The target is Activator of Hsp90 ATPase homologue 1/2-like C-terminal domain-containing protein, from Actinomycetes.

Target sequence: MDTLDITRTIDINAPIQRVWDALTKAELIAQWFGDEAELEAIPGGTGFFGWNAHGKFRVVVESADAPHTLVYRWAHREADADPTPENSTVVRFELTEIEGGTRLDLCEKGFENLADPQTAQAENTGGWAAELDDLVAYLQVSM

Starting nanobody, numbered sequentially along the chain: EVQLVESGGGLVQAGGSLRLSCVASGITDRLKSVAWYRQPPGNERDWVATITHFFTKYADSVKGRFTVSRDNAKNTLYLQMNSLEPEDTATYYCWDGRRDIWGQGTLVTVSS

The predicted pose of the binder on its target:
Amino acid sequence: MDTLDITRTIDINAPIQRVWDALTKAELIAQWFGDEAELEAIPGGTGFFGWNAHGKFRVVVESADAPHTLVYRWAHREADADPTPENSTVVRFELTEIEGGTRLDLCEKGFENLADPQTAQAENTGGWAAELDDLVAYLQVSM
Amino acid sequence: EVQLVESGGGLVQAGGSLRLSCVASGITDRLKSVAWYRQPPGNERDWVATITHFFTKYADSVKGRFTVSRDNAKNTLYLQMNSLEPEDTATYYCWDGRRDIWGQGTLVTVSS
């Protein structure tokens, strides 16, 4: 078992389409994840996630099967660079309807290919914990 | 209305340490992209460090001496400054990058 992978499961009190929109529509992504975003949520689509005091980090979508599965490669180790195995990881979101809302499963793989695998894994573990809390808060306010 | 208040500044001898705080109030969500800047007397503001939920980055002049951290439960940022030099004398500001707002600043004076 690869011990560097990140896995998280959360249950969100919101309909699956609202969760899907918050993951795939750039203007909604920017409400909970970073400061700004661009994303074409189709296979091969491109974009970036931006933090105003840090930089913009390119994204390439590997698959998007609305409203259930979104997979993208995210070059979070190097601003303004095309994704490579050495500067990026692959993030998978899986959404499932459950009683009272939506289950979101996050998996992030590829940390072993980075120059700083343990550091990157630790940073992203903390980052997802905080940003997913923000996603839940965002979805509860904007019903 | 979001407000940022810095504290912890003061007079310290070269080689000493200080810990600055930046407390955010009036926020309905969390701080996201937040930075420390400093303004030396008679000069422009210079970037010092950035922290987001995912990333931490430092200016070359402070790397290895300064550490930025955050306490999300308190909406507070910290700047731990070690091995202070007279060139670190400045008013230190925190900046909320998402909202483009600044604190009022806290003065740090490092004596020879």
């Amino acid at each position: 078992m690869d011990t560097l992978d990140i896995t998280r499961t959360i249950d969100i009190n919101a309909p699956i389409q609202r969760v899907w929109d918050a993951l795939t529509k750039a203007e909604l992504i920017a409400q909970w994840f970073g400061d700004e975003a661009e994303l074409e949520a189709i296979p091969g689509g491109t974009g970036f996630f931006g933090w105003n005091a840090h930089g913009k980090f390119r994204v390439v979508v590997e698959s998007a099967d609305a409203p259930h599965t979104l997979v993208y490669r995210w070059a979070h180790r190097e601003a303004d660079a095309d994704p490579t195995p050495e500067n990026s990881t692959v993030v998978r979101f899986e959404l499932t309807e459950i009683e009272g809302g939506t289950r979101l499963d996050l998996c992030e793989k590829g940390f072993e290919n980075l120059a700083d695998p343990q550091t990157a894994q630790a940073e992203n573990t903390g980052g997802w914990a905080a940003e997913l809390d923000d996603l839940v808060a965002y979805l509860q306010v904007s019903m | 209305e979001v407000q940022l208040v810095e504290s912890g500044g003061g007079l310290v001898q070269a080689g000493g340490s200080l810990r600055l705080s930046c407390v955010a109030s009036g926020i309905t969500d969390r701080l996201k992209s937040v930075a420390w800047y400093r303004q030396p007397p008679g000069n422009e503001r210079d970037w010092v460090a950035t922290i987001t939920h995912f990333f931490t980055k430092y200016a070359d002049s402070v790397k290895g001496r300064f550490t930025v951290s955050r306490d999300n439960a308190k909406n507070t940022l910290y700047l731990q400054m070690n091995s202070l030099e007279p060139e670190d004398t400045a008013t230190y500001y925190c900046w909320d990058g998402r909202r483009d707002i600044w604190g009022q600043g806290t003065l740090v004076t490092v004596s020879s």

All structures and effects on binding described here are computed estimates that have not been tested by experiment.

The first variant is A35S/T50K. Binder A35, in CDR1, grazes target A53, while T50, in CDR2, rests against that alanine and hydrogen-bonds to its backbone. Benchmarked against the starting design, the variant ranks far lower for predicted binding. Both new residues keep these contacts and K50 adds target H54, but binder S33 loses its hold on target W51 and A53. The long lysine may unsettle its neighbors, although S35 could share the blame.

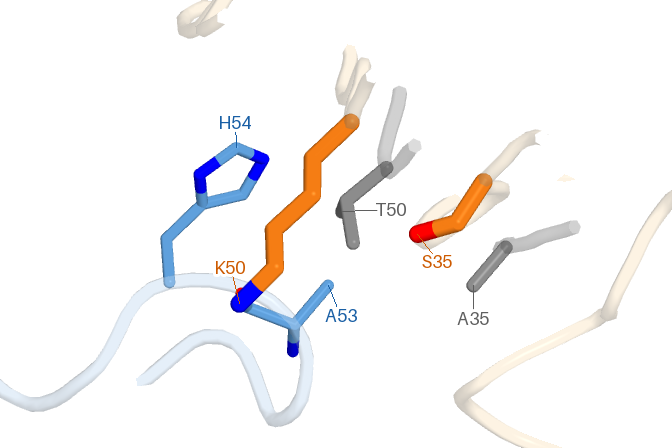
T50K and A35S are shown beside target A53 and H54, with old side chains gray, new ones orange and target residues blue. In every panel, a dashed line is a polar contact in that particular model; the discussion ignores those that don't recur across predictions.

R30N/R98Y replaces two binder arginines. R30 forms salt bridges with target D133 and D134; R98, in CDR3, pairs with target D35 and hydrogen-bonds to the backbone of A30 and G34. Predicted engagement of the target wanes. N30 has no lasting partner, Y98 merely leans on target D35, and binder K32 loses its salt bridges too. Removing two positive charges at once probably suits this acidic surface poorly.

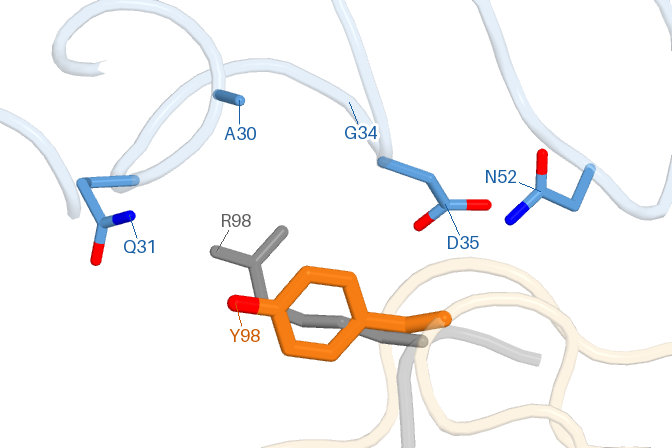
R98Y is shown with target A30, G34 and D35.

In S33L/T50I, both original binder residues hydrogen-bond to the backbone of target A53, and S33 also bonds to target D35 and touches W51. If the pair is introduced, the predicted verdict is severe impairment. The variant cannot be placed reliably on the target, so its contacts are unknown. Exchanging two hydroxyl-bearing side chains for hydrocarbon plausibly leaves polar target groups without partners.

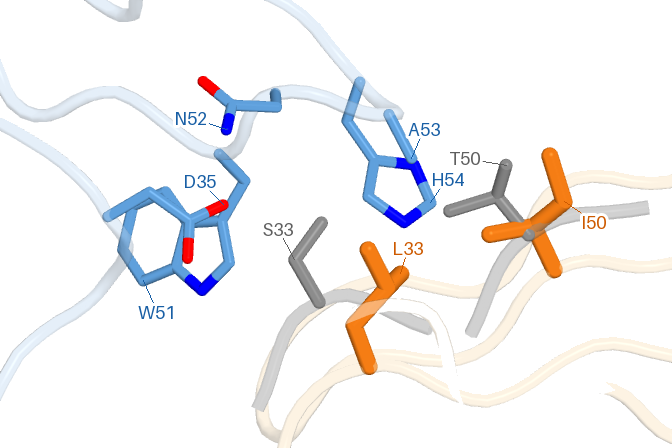
S33L and T50I are shown near target D35, W51 and A53.

F54Y/G97Y alters two loops. Binder F54 nestles among target F33, W51, W74, N124, G127, W128 and E131, while the backbone of G97 bonds to target N52. With these replacements, the complex is predicted to be much weaker. No dependable binding arrangement emerges. An added hydroxyl may be unwelcome in the aromatic pocket, or CDR3 may need the flexibility of glycine.

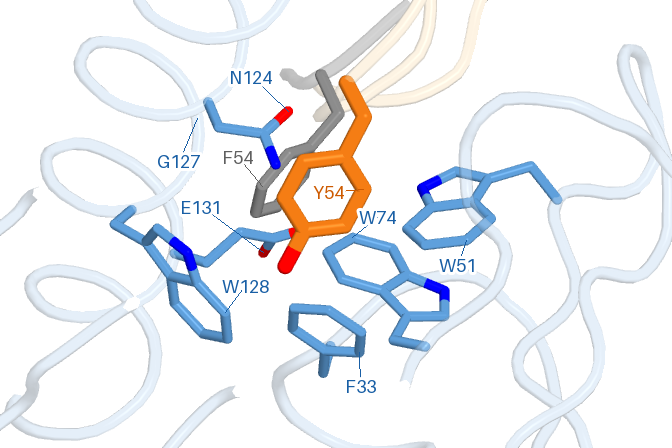
F54Y is overlaid on the earlier design's pose among target F33, W51, W74 and W128.

K32N replaces a binder lysine that contacts target W32 and G34 and forms salt bridges with E131 and D134. The variant ranks about equally with the starting design for predicted binding and is not kept. N32 still touches target G34 and now hydrogen-bonds to W51 and E131, which apparently offsets the lost charge pairs.

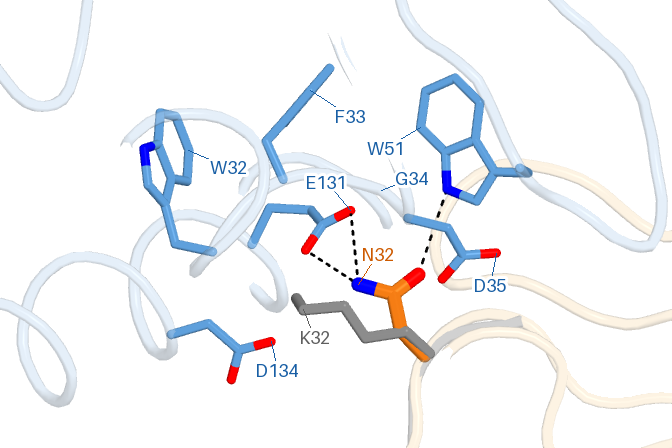
K32N is shown with target W32, G34, W51, E131 and D134.

F55T replaces a binder ring that lies against target W51, H54, F57, W74 and H76. Predicted engagement intensifies, and this becomes the best design so far. T55 keeps target H54 and hydrogen-bonds to E123, while binder S33 and T52 gain packing against target A53 and H54, respectively. A smaller residue may let the loops settle closer, so an extensively packed side chain is not necessarily the best one.

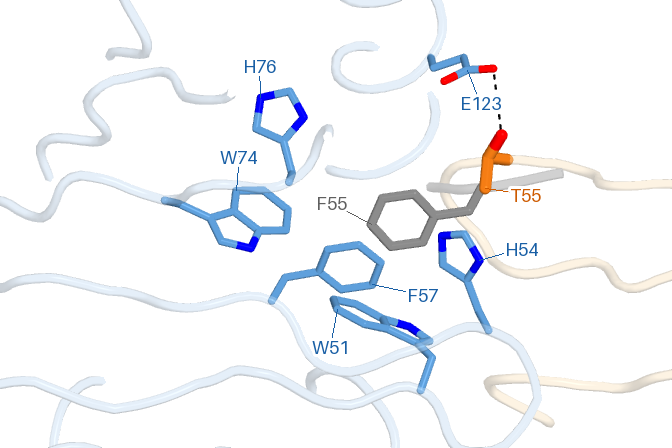
F55T is shown among target W51, H54, F57, W74, H76 and E123.

K32N/D100K is built on the F55T design, where binder K32 still pairs with target E131 and D134 and binder D100 makes no consistent contact. The predicted verdict is improvement, and both replacements are carried forward. N32 again bonds to target W51 and E131, while K100 only brushes target N52. Since K32N alone is neutral in the starting design, the charge reversal may help through general attraction to an acidic target, but it is not tested separately.

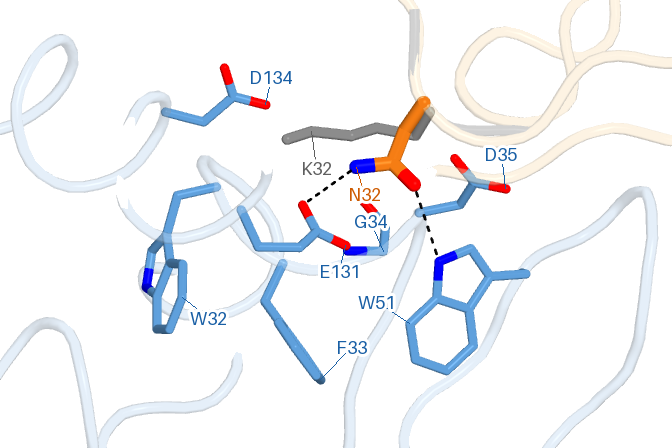
K32N is shown beside target G34, W51, E131 and D134.

V34F/T55R changes binder V34, which skims target A53, and T55, which contacts target H54 and E123. The modeled complex is weaker. R55 gains a salt bridge with target E123 and hydrogen bonds to H76 and N124, but approaches the positive R77. Binder S33 also loses its bonds to the target backbone at N52 and A53. Repulsion, or displacement by either bulky residue, may outweigh the new bonds.

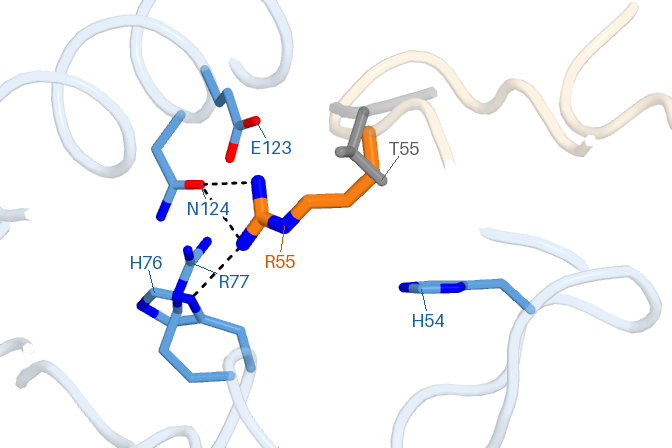
T55R is shown with target H54, H76, R77, E123 and N124.

F54P/W95Q replaces the binder's pocket-filling phenylalanine and a tryptophan that rests on target N52 and A53. Against the best design so far, it ranks far lower for predicted binding. Its position on the target is uncertain. Two aromatic packing surfaces disappear together, and proline may also distort CDR2.

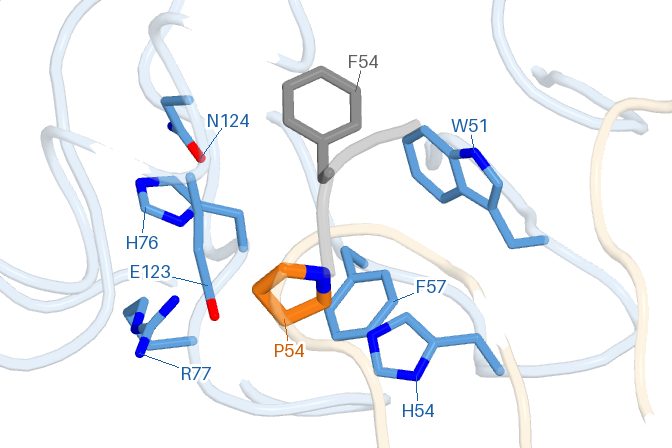
F54P is overlaid on the earlier design's pose near target W51, H54, F57 and H76.

In R30Y/F54V, the original binder arginine pairs with target D134, and the phenylalanine meets the rings of target F33, W51 and W74. Predicted engagement falls sharply. There is no trustworthy structure to inspect, but valine is probably too short to fill the pocket. The effect of Y30 cannot be separated out.

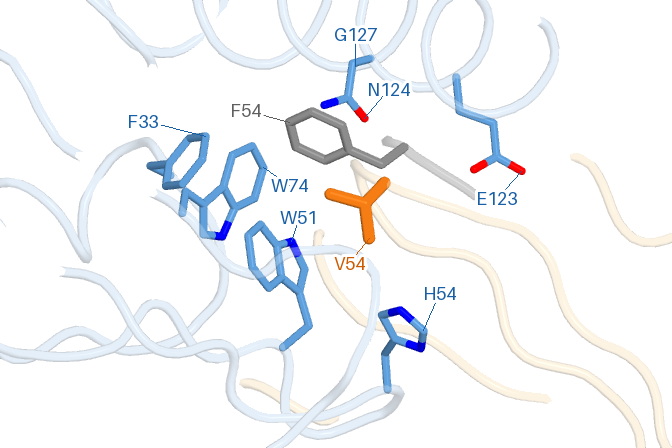
F54V is overlaid on the earlier design's pose among target F33, W51 and W74.

S33H changes a single binder residue, a serine that now hydrogen-bonds to target D35 and the backbone of N52 and A53 while fitting against W51. If histidine is introduced, severe impairment of binding is expected. The model finds no convincing placement, suggesting that a rigid ring cannot fit into this close network of bonds.

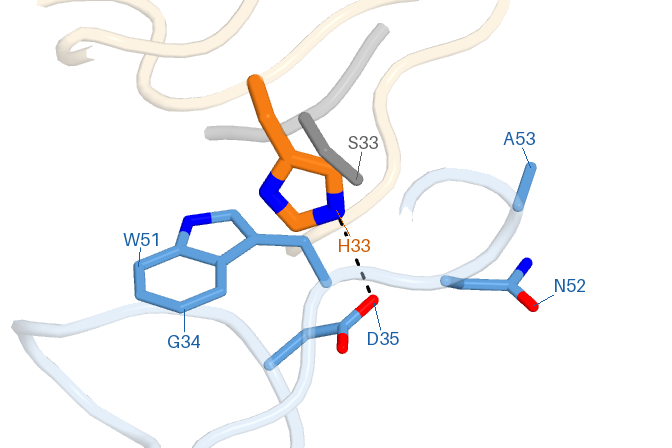
S33H is shown with target D35, W51, N52 and A53.

S33E/R99N replaces the same serine, along with binder R99, which has no regular target partner. The predicted strength of the complex is essentially no different, and the pair is not adopted. E33 lies near the like-charged target D35, yet bonds to the backbone of N52, A53 and H54. Those bonds may balance the repulsion, and size alone evidently does not decide what fits here.

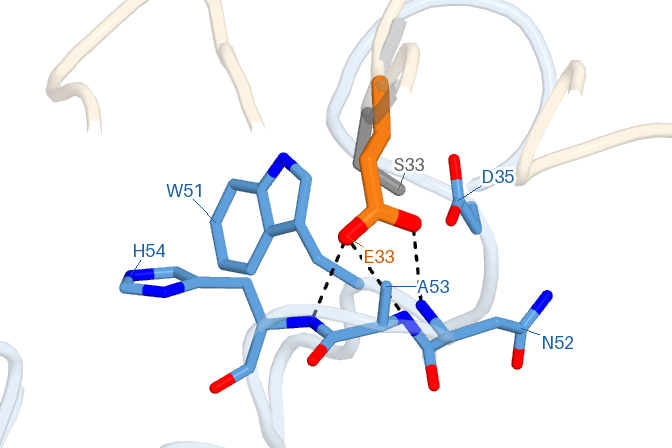
S33E is shown with target D35, N52, A53 and H54.

S33R/T50S changes two binder residues that both hold the backbone of target A53. It ranks far below the best design so far for predicted binding. R33 forms a salt bridge with target D35, but neither new residue bonds to A53, and binder N32 loses target G34 and W51. An attractive charge pair seems a poor exchange for this network.

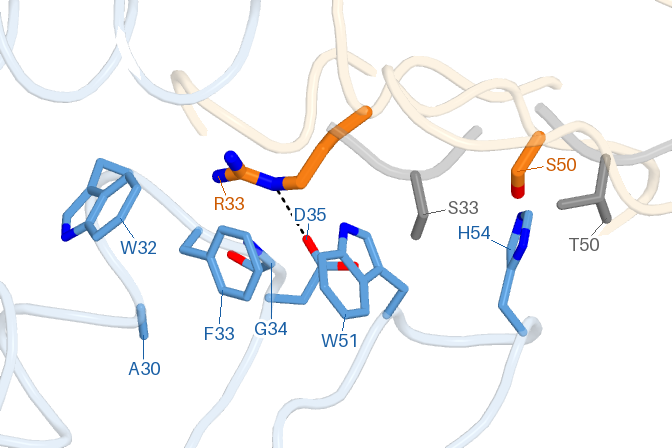
S33R and T50S are shown near target G34, D35, W51 and H54.

T50R/T55D replaces two binder threonines that touch target H54 and bond to the A53 backbone and E123, respectively. Predicted engagement wanes greatly. R50 trades its backbone partner for a bond to target H54, D55 sits beside the negative target E123, and binder K57 loses its packing against H54. Charge repulsion and the lost backbone bond are both plausible causes.

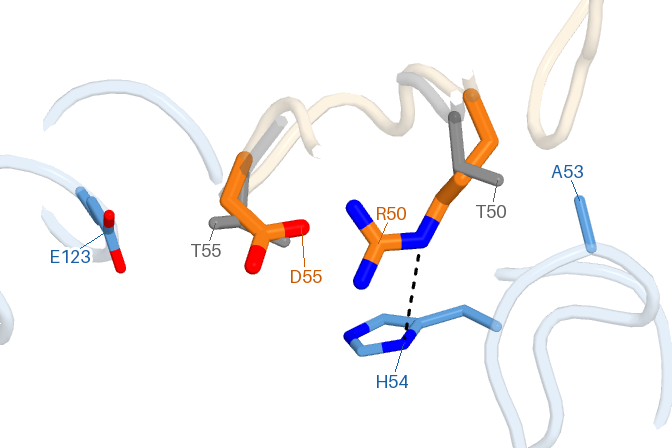
T50R and T55D are shown with target A53, H54 and E123.

S33H/V34F alters the binder serine bonded to target D35, N52 and A53, plus the neighboring valine that lightly touches A53. The computed verdict for binding is heavy impairment. As with S33H alone, no reliable complex is obtained, so the histidine is probably sufficient to explain the loss, and F34 does not rescue it.

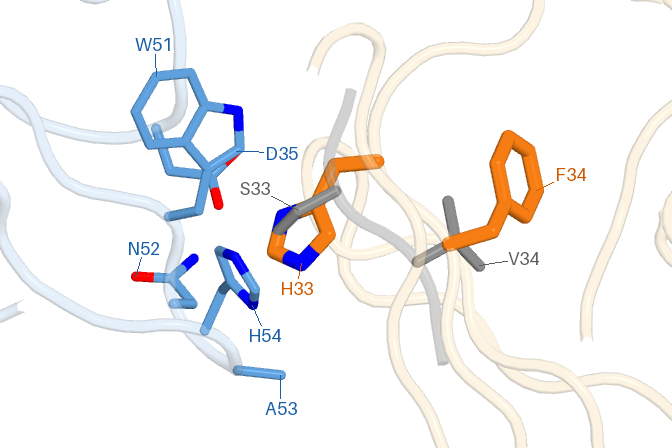
S33H and V34F are shown near target D35, W51, N52 and A53.

In F54I/K100G, binder F54 starts in the aromatic pocket and K100 in glancing contact with target N52. The complex is predicted to be far weaker. Its geometry is unresolved. Isoleucine is hydrophobic, but its branched shape probably cannot stand in for a flat ring; losing the lysine may also contribute.

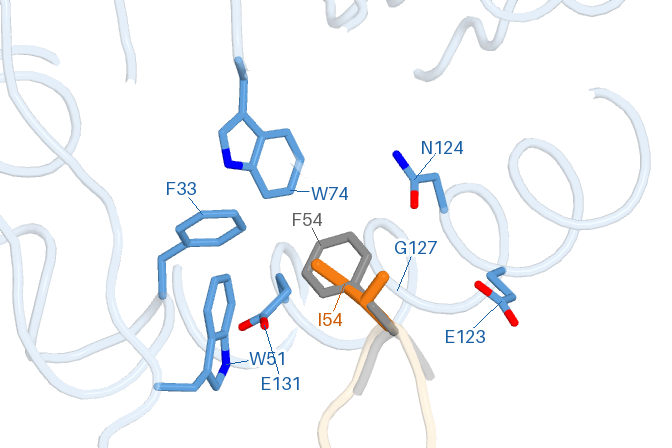
F54I is shown among target F33, W51, W74 and E131.

F54L changes only the binder's pocket residue, which touches target F33, W51, W74, N124, G127 and E131. Benchmarked against the best design so far, it ranks far lower for predicted binding. Leucine stays in the pocket but no longer reaches target F33 or E131. This isolates the importance of F54 and suggests that the pocket needs its reach and shape as well as its hydrophobicity.

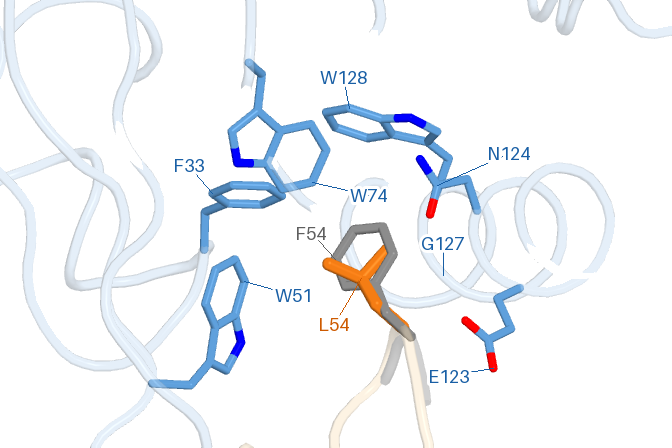
F54L is shown among target F33, W51, W74, N124 and G127.

V34L/T55I replaces binder V34, at the edge of target A53, and T55, which touches target H54 and hydrogen-bonds to E123. Predicted engagement intensifies, and both replacements are kept. L34 still only grazes target A53, while I55 packs against H54 and E123. Binder R30 exchanges its salt bridge for bonds to the target backbone at A30 and Q31. A compact, branched shape may matter more at position 55 than a hydroxyl, although L34 could also help by shifting CDR1.

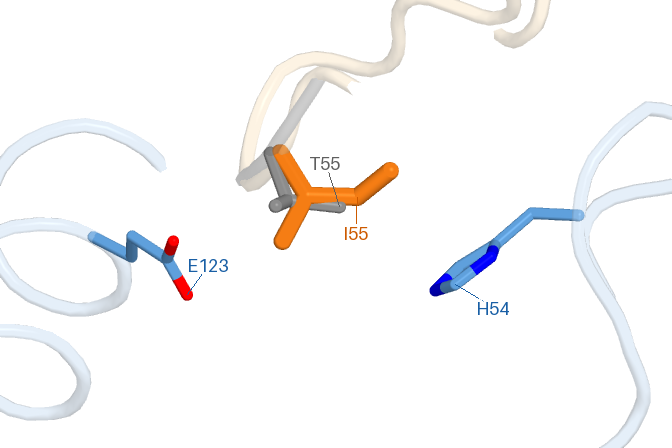
T55I is shown with target H54 and E123.

The best design overall carries K32N/V34L/F55I/D100K and ranks far above the start for predicted binding, with a confidently modeled interface.

Its sequence is: EVQLVESGGGLVQAGGSLRLSCVASGITDRLNSLAWYRQPPGNERDWVATITHFITKYADSVKGRFTVSRDNAKNTLYLQMNSLEPEDTATYYCWDGRRKIWGQGTLVTVSS

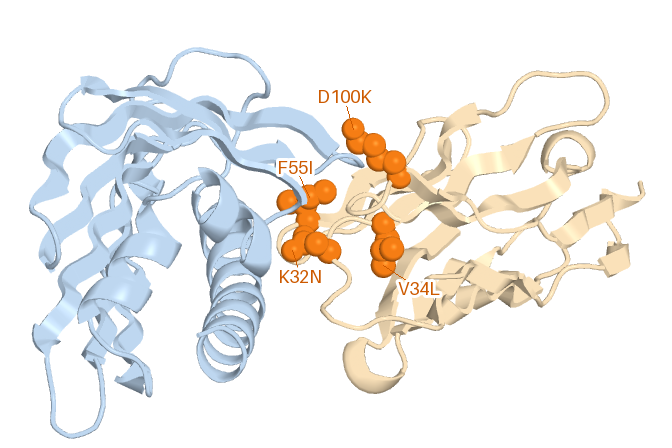
The whole final complex is shown with the target pale blue, the binder pale orange and the side chains that differ from the start as orange spheres.

The predictions favor a binder that places F54 in the pocket lined by target F33, W51 and W74. Even leucine is a poor substitute, and every paired variant that replaces this ring also fares badly. They also favor small hydroxyl-bearing residues, S33 and T50, bonded to the target backbone around A53. At binder position 33, glutamate appears tolerable, but histidine is best avoided. The evidence against leucine or arginine there, and against replacing T50, comes only from paired changes.

Around this core, the predictions favor threonine or isoleucine at binder position 55, beside target H54 and E123, over phenylalanine and, less certainly, over charged residues. Position 32 accepts lysine or asparagine as a polar partner for target E131. Binder W95 and G97 cover target N52 in the best design, and L34 and K100 accompany gains despite little direct contact. The models discourage removing R30 and R98 together, placing like charges side by side without compensation, and gaining a salt bridge at the cost of hydrogen bonds to the target backbone.